# A minibinder against a TIGR03067 domain-containing protein

The target was a TIGR03067 domain-containing protein from Tautonia.

Target sequence: MIGLAALLPILLASPGPDDGAPGRPDDLRRHQGTWAVVRSIRDGEEGPVDAMKEITRVVEGDRVVWERSGEPFAATRFELDPDADPKAIDLIPEGGPNRGEKVLGIYAFEDDLLVLCTADAGRPRPTSFEAGPGSGTTLMTFRRLDPADAPPPGDSP

Starting binder sequence: DFEDNAIKFFQDLREELEKVMKMLKKVEEDDDDDDEEMKEELKKKAKELMMLIRLFQEFVHFNLFQ

Co-folded model of the target and the binder:
């Protein structure tokens, strides 16, 4: 008869991936929080990042809320497939002309950055993190707004 | 009130661009040579606003801001 005490600690302590979705709970958690745009490329054109400094991407649960100076102006639901290569994200806008239509994209985490590449509605999912001329894709890079990375209110020299 | 703020955001960008274009037109009609730095700053601002508006319009459906 196998000793319950000896087997239980070993089985419970076994270091293993979460086999069903090894990145899904972790990746959903890694998407959470408030993100600033640090780069944007659309059809090979660099976006005006200085003009976007007031815009934040706020993720809570399976929902993205875009804010300008803290005022929300757009929202999108999303679904992840971290088992795809590249890792896939589907965005479902909650408003506008494409409300309820899937926007297909890919994502990656690089250090403290989130890289997101999405195709216009009706186009196939991107296969690489590129947004060249005529591609109909948008490549955005985000940095997490972390209290440790932001100056404290009123106390920063 | 997301929809109201989204409309306001879009309207603010268009109004800001209209103001910049009006100022640029006035600066271009003036015979004041000292305005060249202001003229270039207004052109840069207009370009930035047009690019931001275009990004937003091509996405009209908010998926440009994903």
């Amino acid at each position: 008869m196998i000793g319950l005490a000896a087997l239980l600690p070993i089985l419970l302590a076994s270091p293993g991936p979460d086999d069903g979705a090894p990145g899904r709970p972790d990746d959903l958690r890694r998407h959470q929080g408030t993100w600033a745009v640090v780069r944007s490329i659309r059809d090979g054109e660099e976006g005006p990042v200085d003009a976007m400094k007031e815009i934040t991407r706020v993720v809570e649960g399976d929902r993205v809320v875009w804010e300008r100076s803290g005022e929300p102006f757009a929202a999108t639901r999303f679904e992840l497939d971290p088992d795809a290569d590249p890792k896939a994200i589907d965005l479902i806008p909650e408003g506008g002309p494409n409300r309820g239509e899937k926007v297909l994209g890919i994502y990656a985490f690089e250090d403290d950055l989130l890289v997101l590449c999405t195709a216009d509605a009706g186009r196939p999912r991107p296969t690489s993190f590129e947004a060249g001329p005529g591609s109909g894709t948008t490549l955005m890079t985000f940095r997490r707004l972390d209290p440790a990375d932001a100056p404290p209110p009123g106390d920063s020299p | 009130d997301f929809e109201d703020n989204a409309i306001k955001f879009f309207q603010d960008l268009r109004e800001e661009l209209e103001k910049v274009m009006k100022m640029l037109k006035k600066v271009e009609e003036d015979d004041d040579d000292d305005d060249e730095e202001m003229k270039e700053e207004l052109k840069k601002k207009a370009k930035e606003l047009m690019m931001l508006i275009r990004l937003f319009q091509e996405f009209v459906h908010f998926n440009l801001f994903q």

All structures and binding effects described here were computed, and none was measured.

## The first two helices

Carrying Asn5Ile and Glu48Leu, the binder was predicted to bind about as well as the parent sequence, which was retained. Binder Asn5 had hydrogen-bonded to the backbone of target Pro72 and rested against Phe73; isoleucine, whose side chain cannot form that bond, only grazed both. On helix 2, Leu48 exchanged a faint contact with target Pro48 for packing against Asp50 and Ala51. Gains and losses may have cancelled.

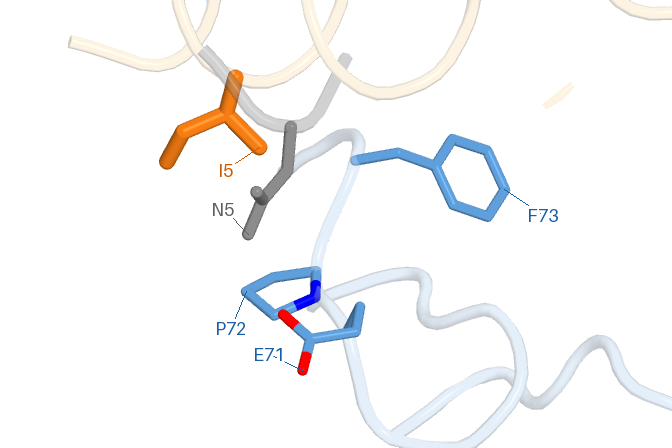
Asn5Ile beside target Glu71, Pro72 and Phe73, with the old side chain gray, the new one orange and target residues blue. These views use one predicted model apiece and draw its polar contacts as dashes; some don't hold up in repeat predictions, and the text doesn't count them.

## The binder's C-terminal region

Predicted affinity after Phe56Val and Val60Tyr was roughly unchanged, and the parent sequence stayed. Binder Phe56 had lain against target Phe73, while Val60 had brushed Pro97. The mutant could not be placed reliably on the target, so the result was uncertain and its contacts unknown.

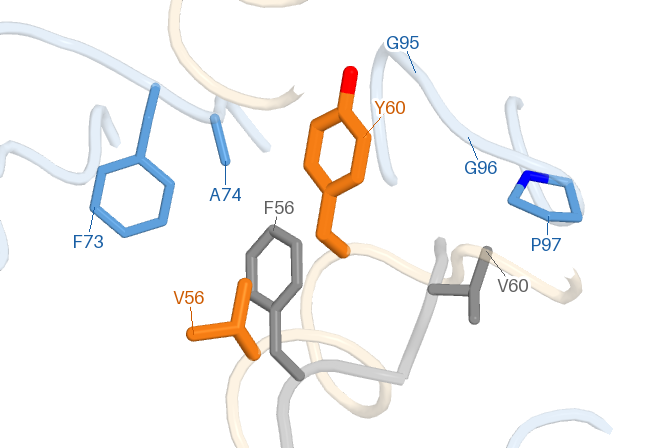
Val60Tyr and Phe56Val, laid onto the parent's pose, near target Phe73, Ala74, Gly96 and Pro97.

For Phe9Asp, Leu64Gln and Phe65Met, binding was expected to fall, and the mutant was dropped. Binder Phe9 had packed against target Arg68 and Phe73, Leu64 against Arg42 and Thr138, and Phe65 among Met52, Ile55, Trp66 and Phe73. Losing nonpolar surface was a plausible cause, but no dependable pose emerged to test it.

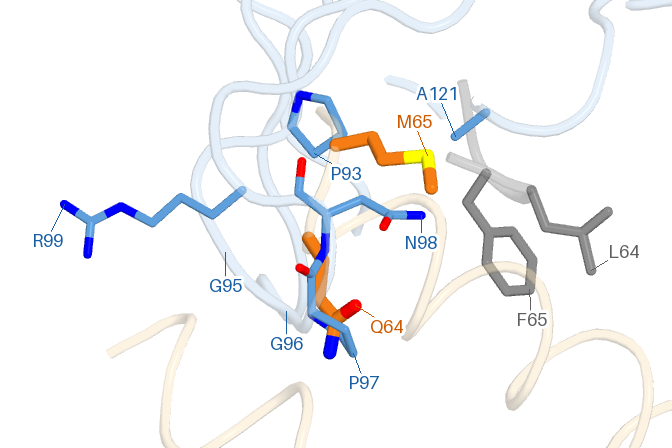
Phe65Met and Leu64Gln, laid onto the parent's pose, near target Pro93, Pro97, Asn98 and Arg99.

With Phe9Gln, Asn63Leu and Phe65Asn, modelled binding was impaired, and the parent sequence remained. Polar amides replaced two of the binder's interface rings, and leucine replaced the asparagine touching target Pro93. Amides suit greasy surfaces poorly, but the pose was again uncertain and no single mutation could be blamed.

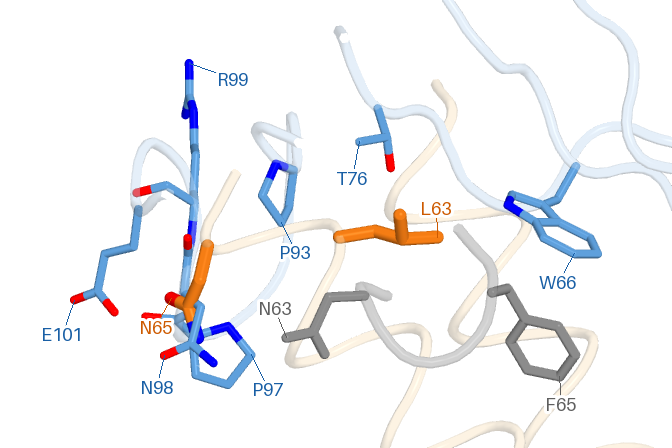
Phe65Asn and Asn63Leu, laid onto the parent's pose, near target Trp66, Thr76, Pro93 and Pro97.

Computed affinity after Phe59Gln improved, and this mutant became the parent sequence. Binder Phe59 had made no lasting contact, whereas glutamine hydrogen-bonded to target Thr118 and lay against Met140. An amide on a flexible stalk can serve both a hydroxyl and a nonpolar neighbor. The binder also shifted, bringing its Phe56 against target Met52 and its Phe65 away from Ile55, so the benefit may have come partly from reseating.

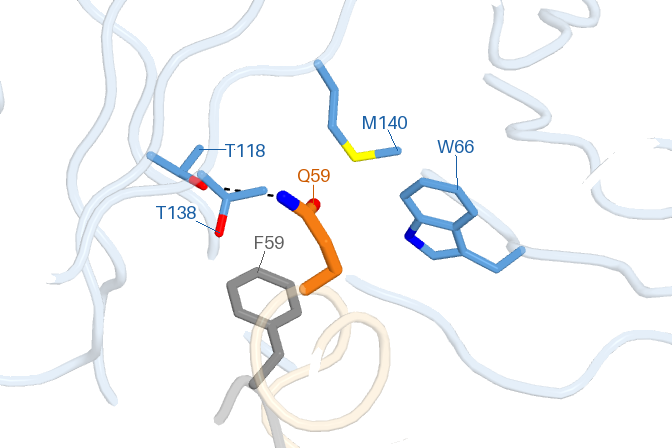
Phe59Gln, with the old binder laid onto the new pose, beside target Trp66, Thr118, Thr138 and Met140.

## Contacts around target Phe73 and Ala51

For Glu3Asp and Phe9Met, binding was predicted to rise greatly, and both were carried forward. Binder Glu3 had only skimmed target Gly95 and Gly96. The shorter aspartate packed against Gly95, hydrogen-bonded to the Gly96 backbone and formed a salt bridge with Arg99. At binder position 9, methionine kept target Arg68 and Phe73 while trading Ile55 for Glu71, perhaps fitting better than a rigid ring. The pose moved, and the contributions of the two mutations could not be separated.

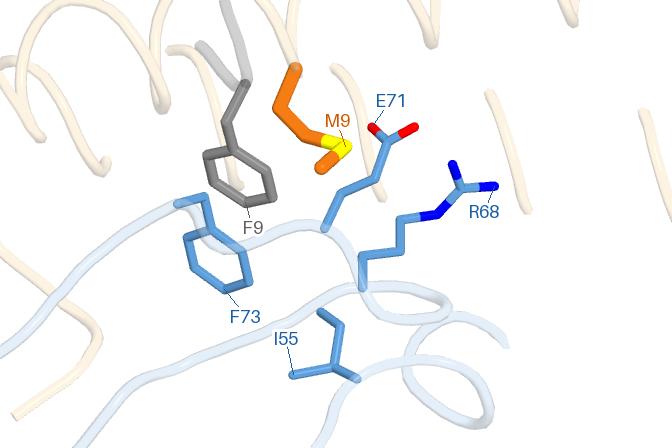
Phe9Met among target Ile55, Arg68, Glu71 and Phe73.

Carrying Asp31Ala, Met51Tyr and Val60Ser, the binder was improved in predicted binding and became the new parent sequence. Binder Met51 had touched only target Pro48; the broader tyrosine also covered Ala51 and Met52. Neither Ala31 nor Ser60 held a steady contact. Elsewhere, binder Lys44 gained a salt bridge with target Asp50. The tyrosine made the most visible new packing, although that did not establish it as the cause.

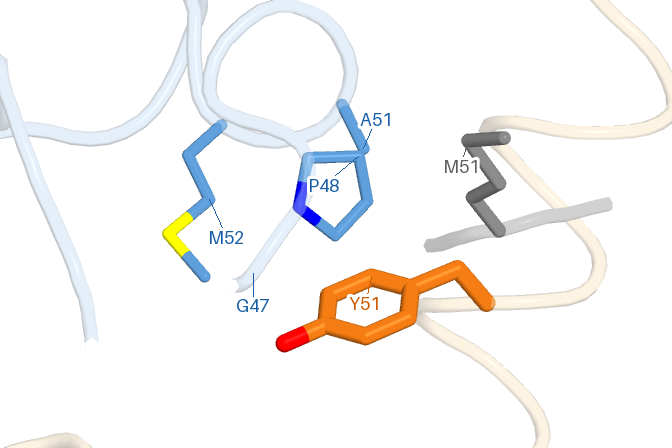
Met51Tyr beside target Gly47, Pro48, Ala51 and Met52.

Expected affinity after Asp3Glu and Leu13Ile was sharply reduced, and neither was kept. Binder position 3 still hydrogen-bonded to the backbone of target Gly96, and position 13 still packed against Arg68. However, the binder moved, and its Met9 and Phe65 lost target Glu71 and Ile55, respectively. The longer acid or the β-branched isoleucine may have displaced helix 1; the mutated residues' own contacts did not explain the loss.

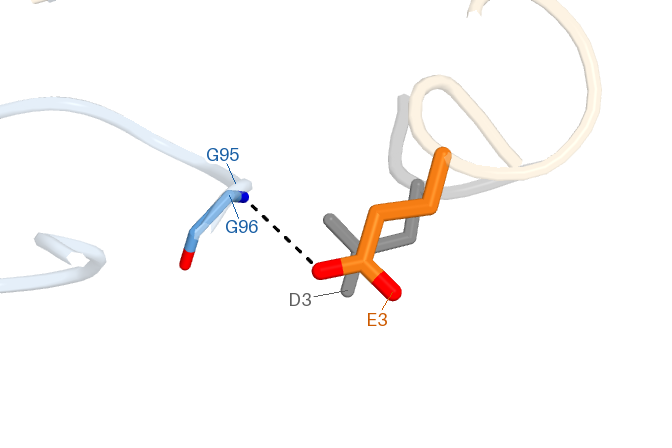
Asp3Glu beside target Gly95 and Gly96.

## Helices 2 and 3

For Asn63Leu, the model expected binding to fall steeply, and the parent sequence stood. Binder Asn63, by then lying against target Arg42, gave way to a leucine with no stable partner. As the pose shifted, binder Phe62 lost target Pro97 and binder Leu64 lost Met140. This single mutation suggested that the small amide helped seat helix 3 in a way leucine could not.

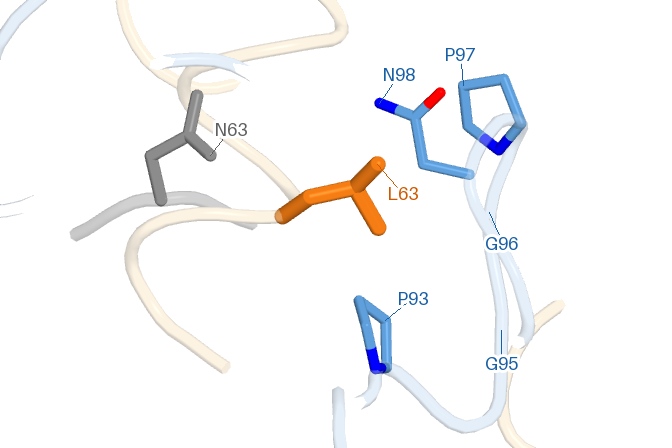
Asn63Leu, with the old binder laid onto the new pose, near target Pro93, Gly96, Pro97 and Asn98.

Bearing Glu48Val and His61Asn, the binder was predicted to bind less well than the parent sequence and was set aside. Binder Glu48 had packed against target Asp50 and Ala51 and paired with Lys53, despite the nearby like charge of Asp50. Valine preserved the packing but lost the salt bridge, a plausible cost. Binder position 61 had no steady contact before or after.

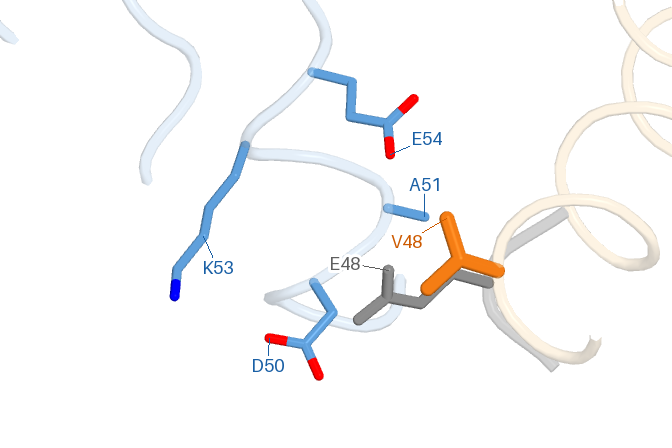
Glu48Val beside target Asp50, Ala51, Lys53 and Glu54.

Modelled affinity after Glu48Val, Leu49Ile and Arg54Thr was reduced, leaving the parent sequence in place. Binder Val48 again gave up the salt bridge to target Lys53. Binder position 49 lost a glancing contact with target Arg68, and position 54 remained unengaged. In both valine mutants, binder Asn5 also lost its bond to target Pro72, hinting at effects beyond the mutated site.

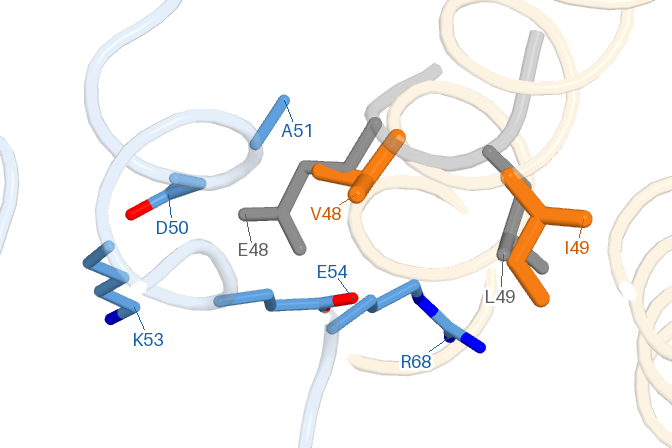
Glu48Val and Leu49Ile near target Asp50, Ala51, Lys53 and Arg68.

For Asn5Val and Leu55Phe, binding was expected to drop markedly, and the mutant was discarded. Binder Val5 lost the hydrogen bond to target Pro72 and barely reached Phe73. Binder Leu55 had lacked a steady partner, but phenylalanine pressed against target Met52, Ile55, Trp66 and Met140. The pose shifted, separating binder Glu48 from target Lys53. Since Asn5Ile had been tolerated in an earlier mutant, the bulky ring was the likelier cause.

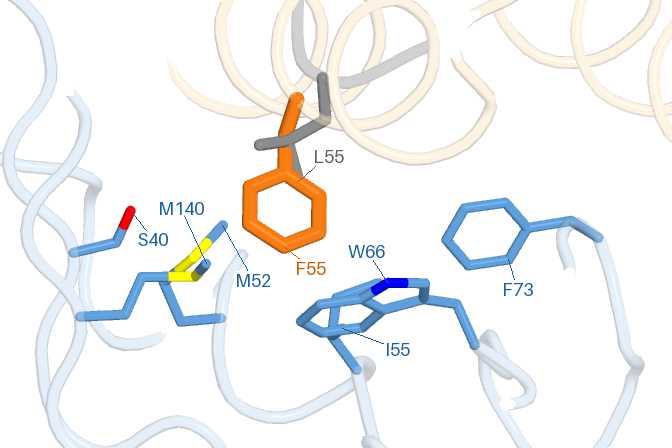
Leu55Phe, with the old binder laid onto the new pose, among target Met52, Ile55, Trp66 and Met140.

Carrying Tyr51Ala, the binder was essentially unchanged in predicted binding, and the parent sequence kept its tyrosine. Alanine retained target Pro48 but lost Ala51 and Met52. Binder Leu52 took up both contacts, and binder Leu55 also reached Met52, apparently compensating. The ring was thus dispensable, as was the salt bridge from binder Lys44 to target Asp50, which also disappeared.

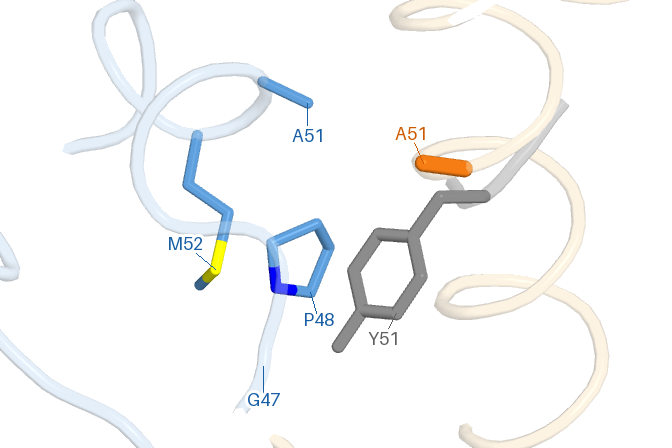
Tyr51Ala beside target Gly47, Pro48, Ala51 and Met52.

## The target's hydrophobic face and its charged rim

Computed affinity after Phe2Leu and Leu55Phe was greatly reduced, and both were rejected. Binder Phe2 had spanned target Arg63, Val65, Ala74 and Ala75; leucine kept the alanines but moved toward Pro72 and Phe73. Binder Phe55 occupied the same patch as before, and in the shifted pose binder Leu13 and Glu16 lost target Arg68. The ring may have competed with binder Phe65 for overlapping surface, although Leu55Phe was never tested alone.

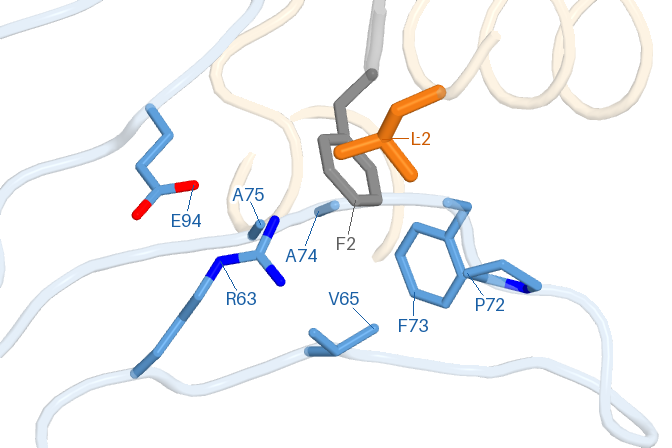
Phe2Leu near target Arg63, Val65, Pro72, Phe73, Ala74 and Ala75.

For Glu48Ser, Phe62Leu and Phe65Glu, binding was predicted to fall, and the parent sequence was retained. Binder Ser48 touched only target Ala51, while binder position 62 moved from target Gly96 and Pro97 to Trp66 and Ala74. Binder Phe65 had nestled among target Ile55, Trp66, Phe73 and Met140, but glutamate left that patch and merely grazed Pro97. Burying a carboxylate there would be costly, which may explain the rearranged pose.

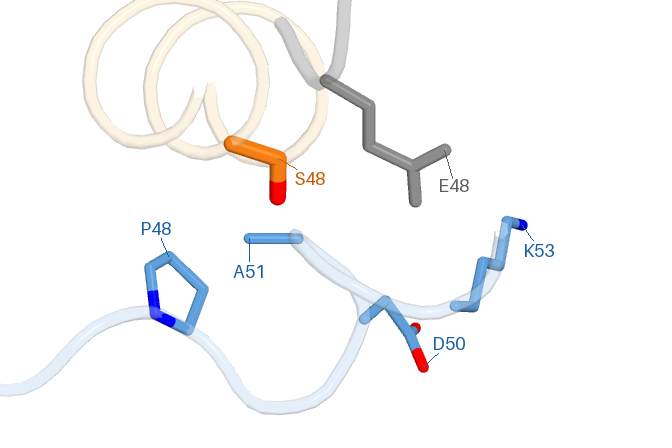
Glu48Ser beside target Pro48, Asp50, Ala51 and Lys53.

With Glu48Lys, Asn63Lys and Leu64Ser, the binder was severely impaired in modelled binding and was not pursued. Binder Lys48 kept its packing and switched its salt bridge from target Lys53 to Glu54. Binder Lys63 left target Arg42, possibly repelled by the like charge, and Ser64 lost the leucine's hold on Arg42, Thr138 and Met140. The pose shifted, and the new ion pair apparently could not offset the losses along helix 3.

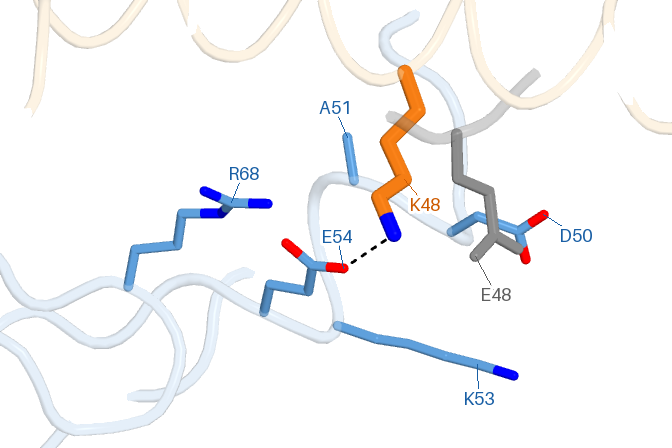
Glu48Lys near target Asp50, Ala51, Lys53, Glu54 and Arg68.

Predicted affinity after His61Asn was about the same, and the parent sequence stayed. Binder His61 had no steady partner, and asparagine only brushed target Arg42. This tolerance pointed to Glu48Val as the likelier liability when the two had been combined.

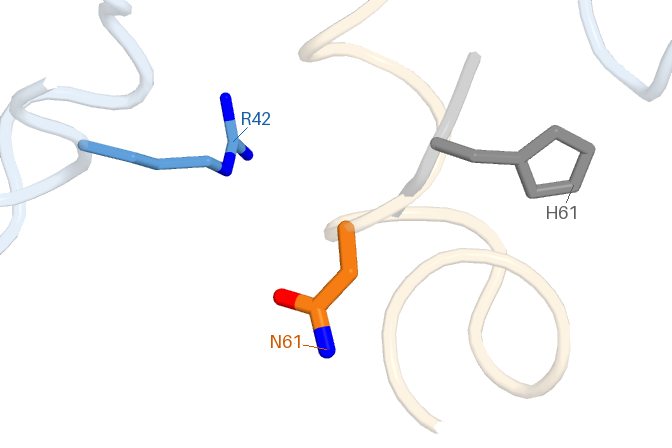
His61Asn, with the old binder laid onto the new pose, beside target Arg42.

## What the target favored

The best design carried Glu3Asp, Phe9Met, Asp31Ala, Met51Tyr, Phe59Gln and Val60Ser. It was predicted to bind far better than the starting sequence, with a confidently modelled interface.

Final binder sequence: DFDDNAIKMFQDLREELEKVMKMLKKVEEDADDDDEEMKEELKKKAKELMYLIRLFQEQSHFNLFQ

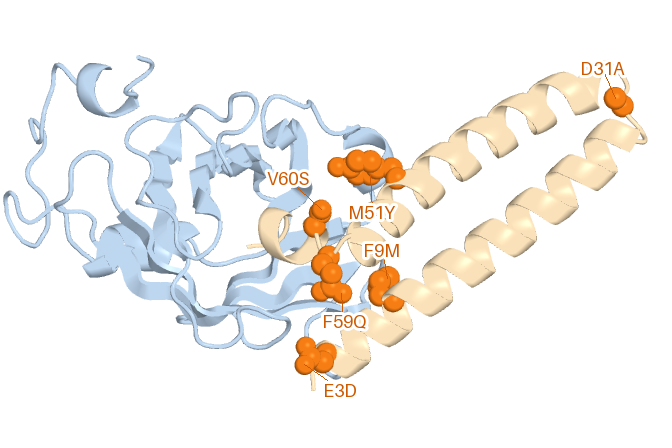
The whole final complex, with the target pale blue, the binder pale orange and side chains differing from the start as orange spheres.

On helix 1, the predictions favored aspartate at binder position 3, by the target Gly96 backbone, together with methionine at 9, against target Arg68, Glu71 and Phe73. Binder Phe2 covered target Val65, Ala74 and Ala75, while binder Leu13 and Glu16 engaged Arg68. On helix 2, they leaned toward glutamate at 48, facing target Lys53, although leucine had been tolerated in the starting background. Binder positions 51 and 61 accepted smaller residues.

Toward the binder's C-terminus, the predictions favored glutamine over phenylalanine at 59, although its direct contacts did not persist in the final complex. They also favored a small amide at 63 and leucine at 64, both against target Arg42, and an aromatic ring at 65 for the patch formed by target Ile55, Trp66, Phe73 and Met140.

The clearest substitution to avoid was leucine at binder position 63. On evidence from combined mutations, the predictions also disfavored phenylalanine at 55, valine at 48, polar residues at 64 or 65, and Asp3Glu paired with Leu13Ile. Added contacts were of little predicted value when they came with a displacement of the rest of the binder.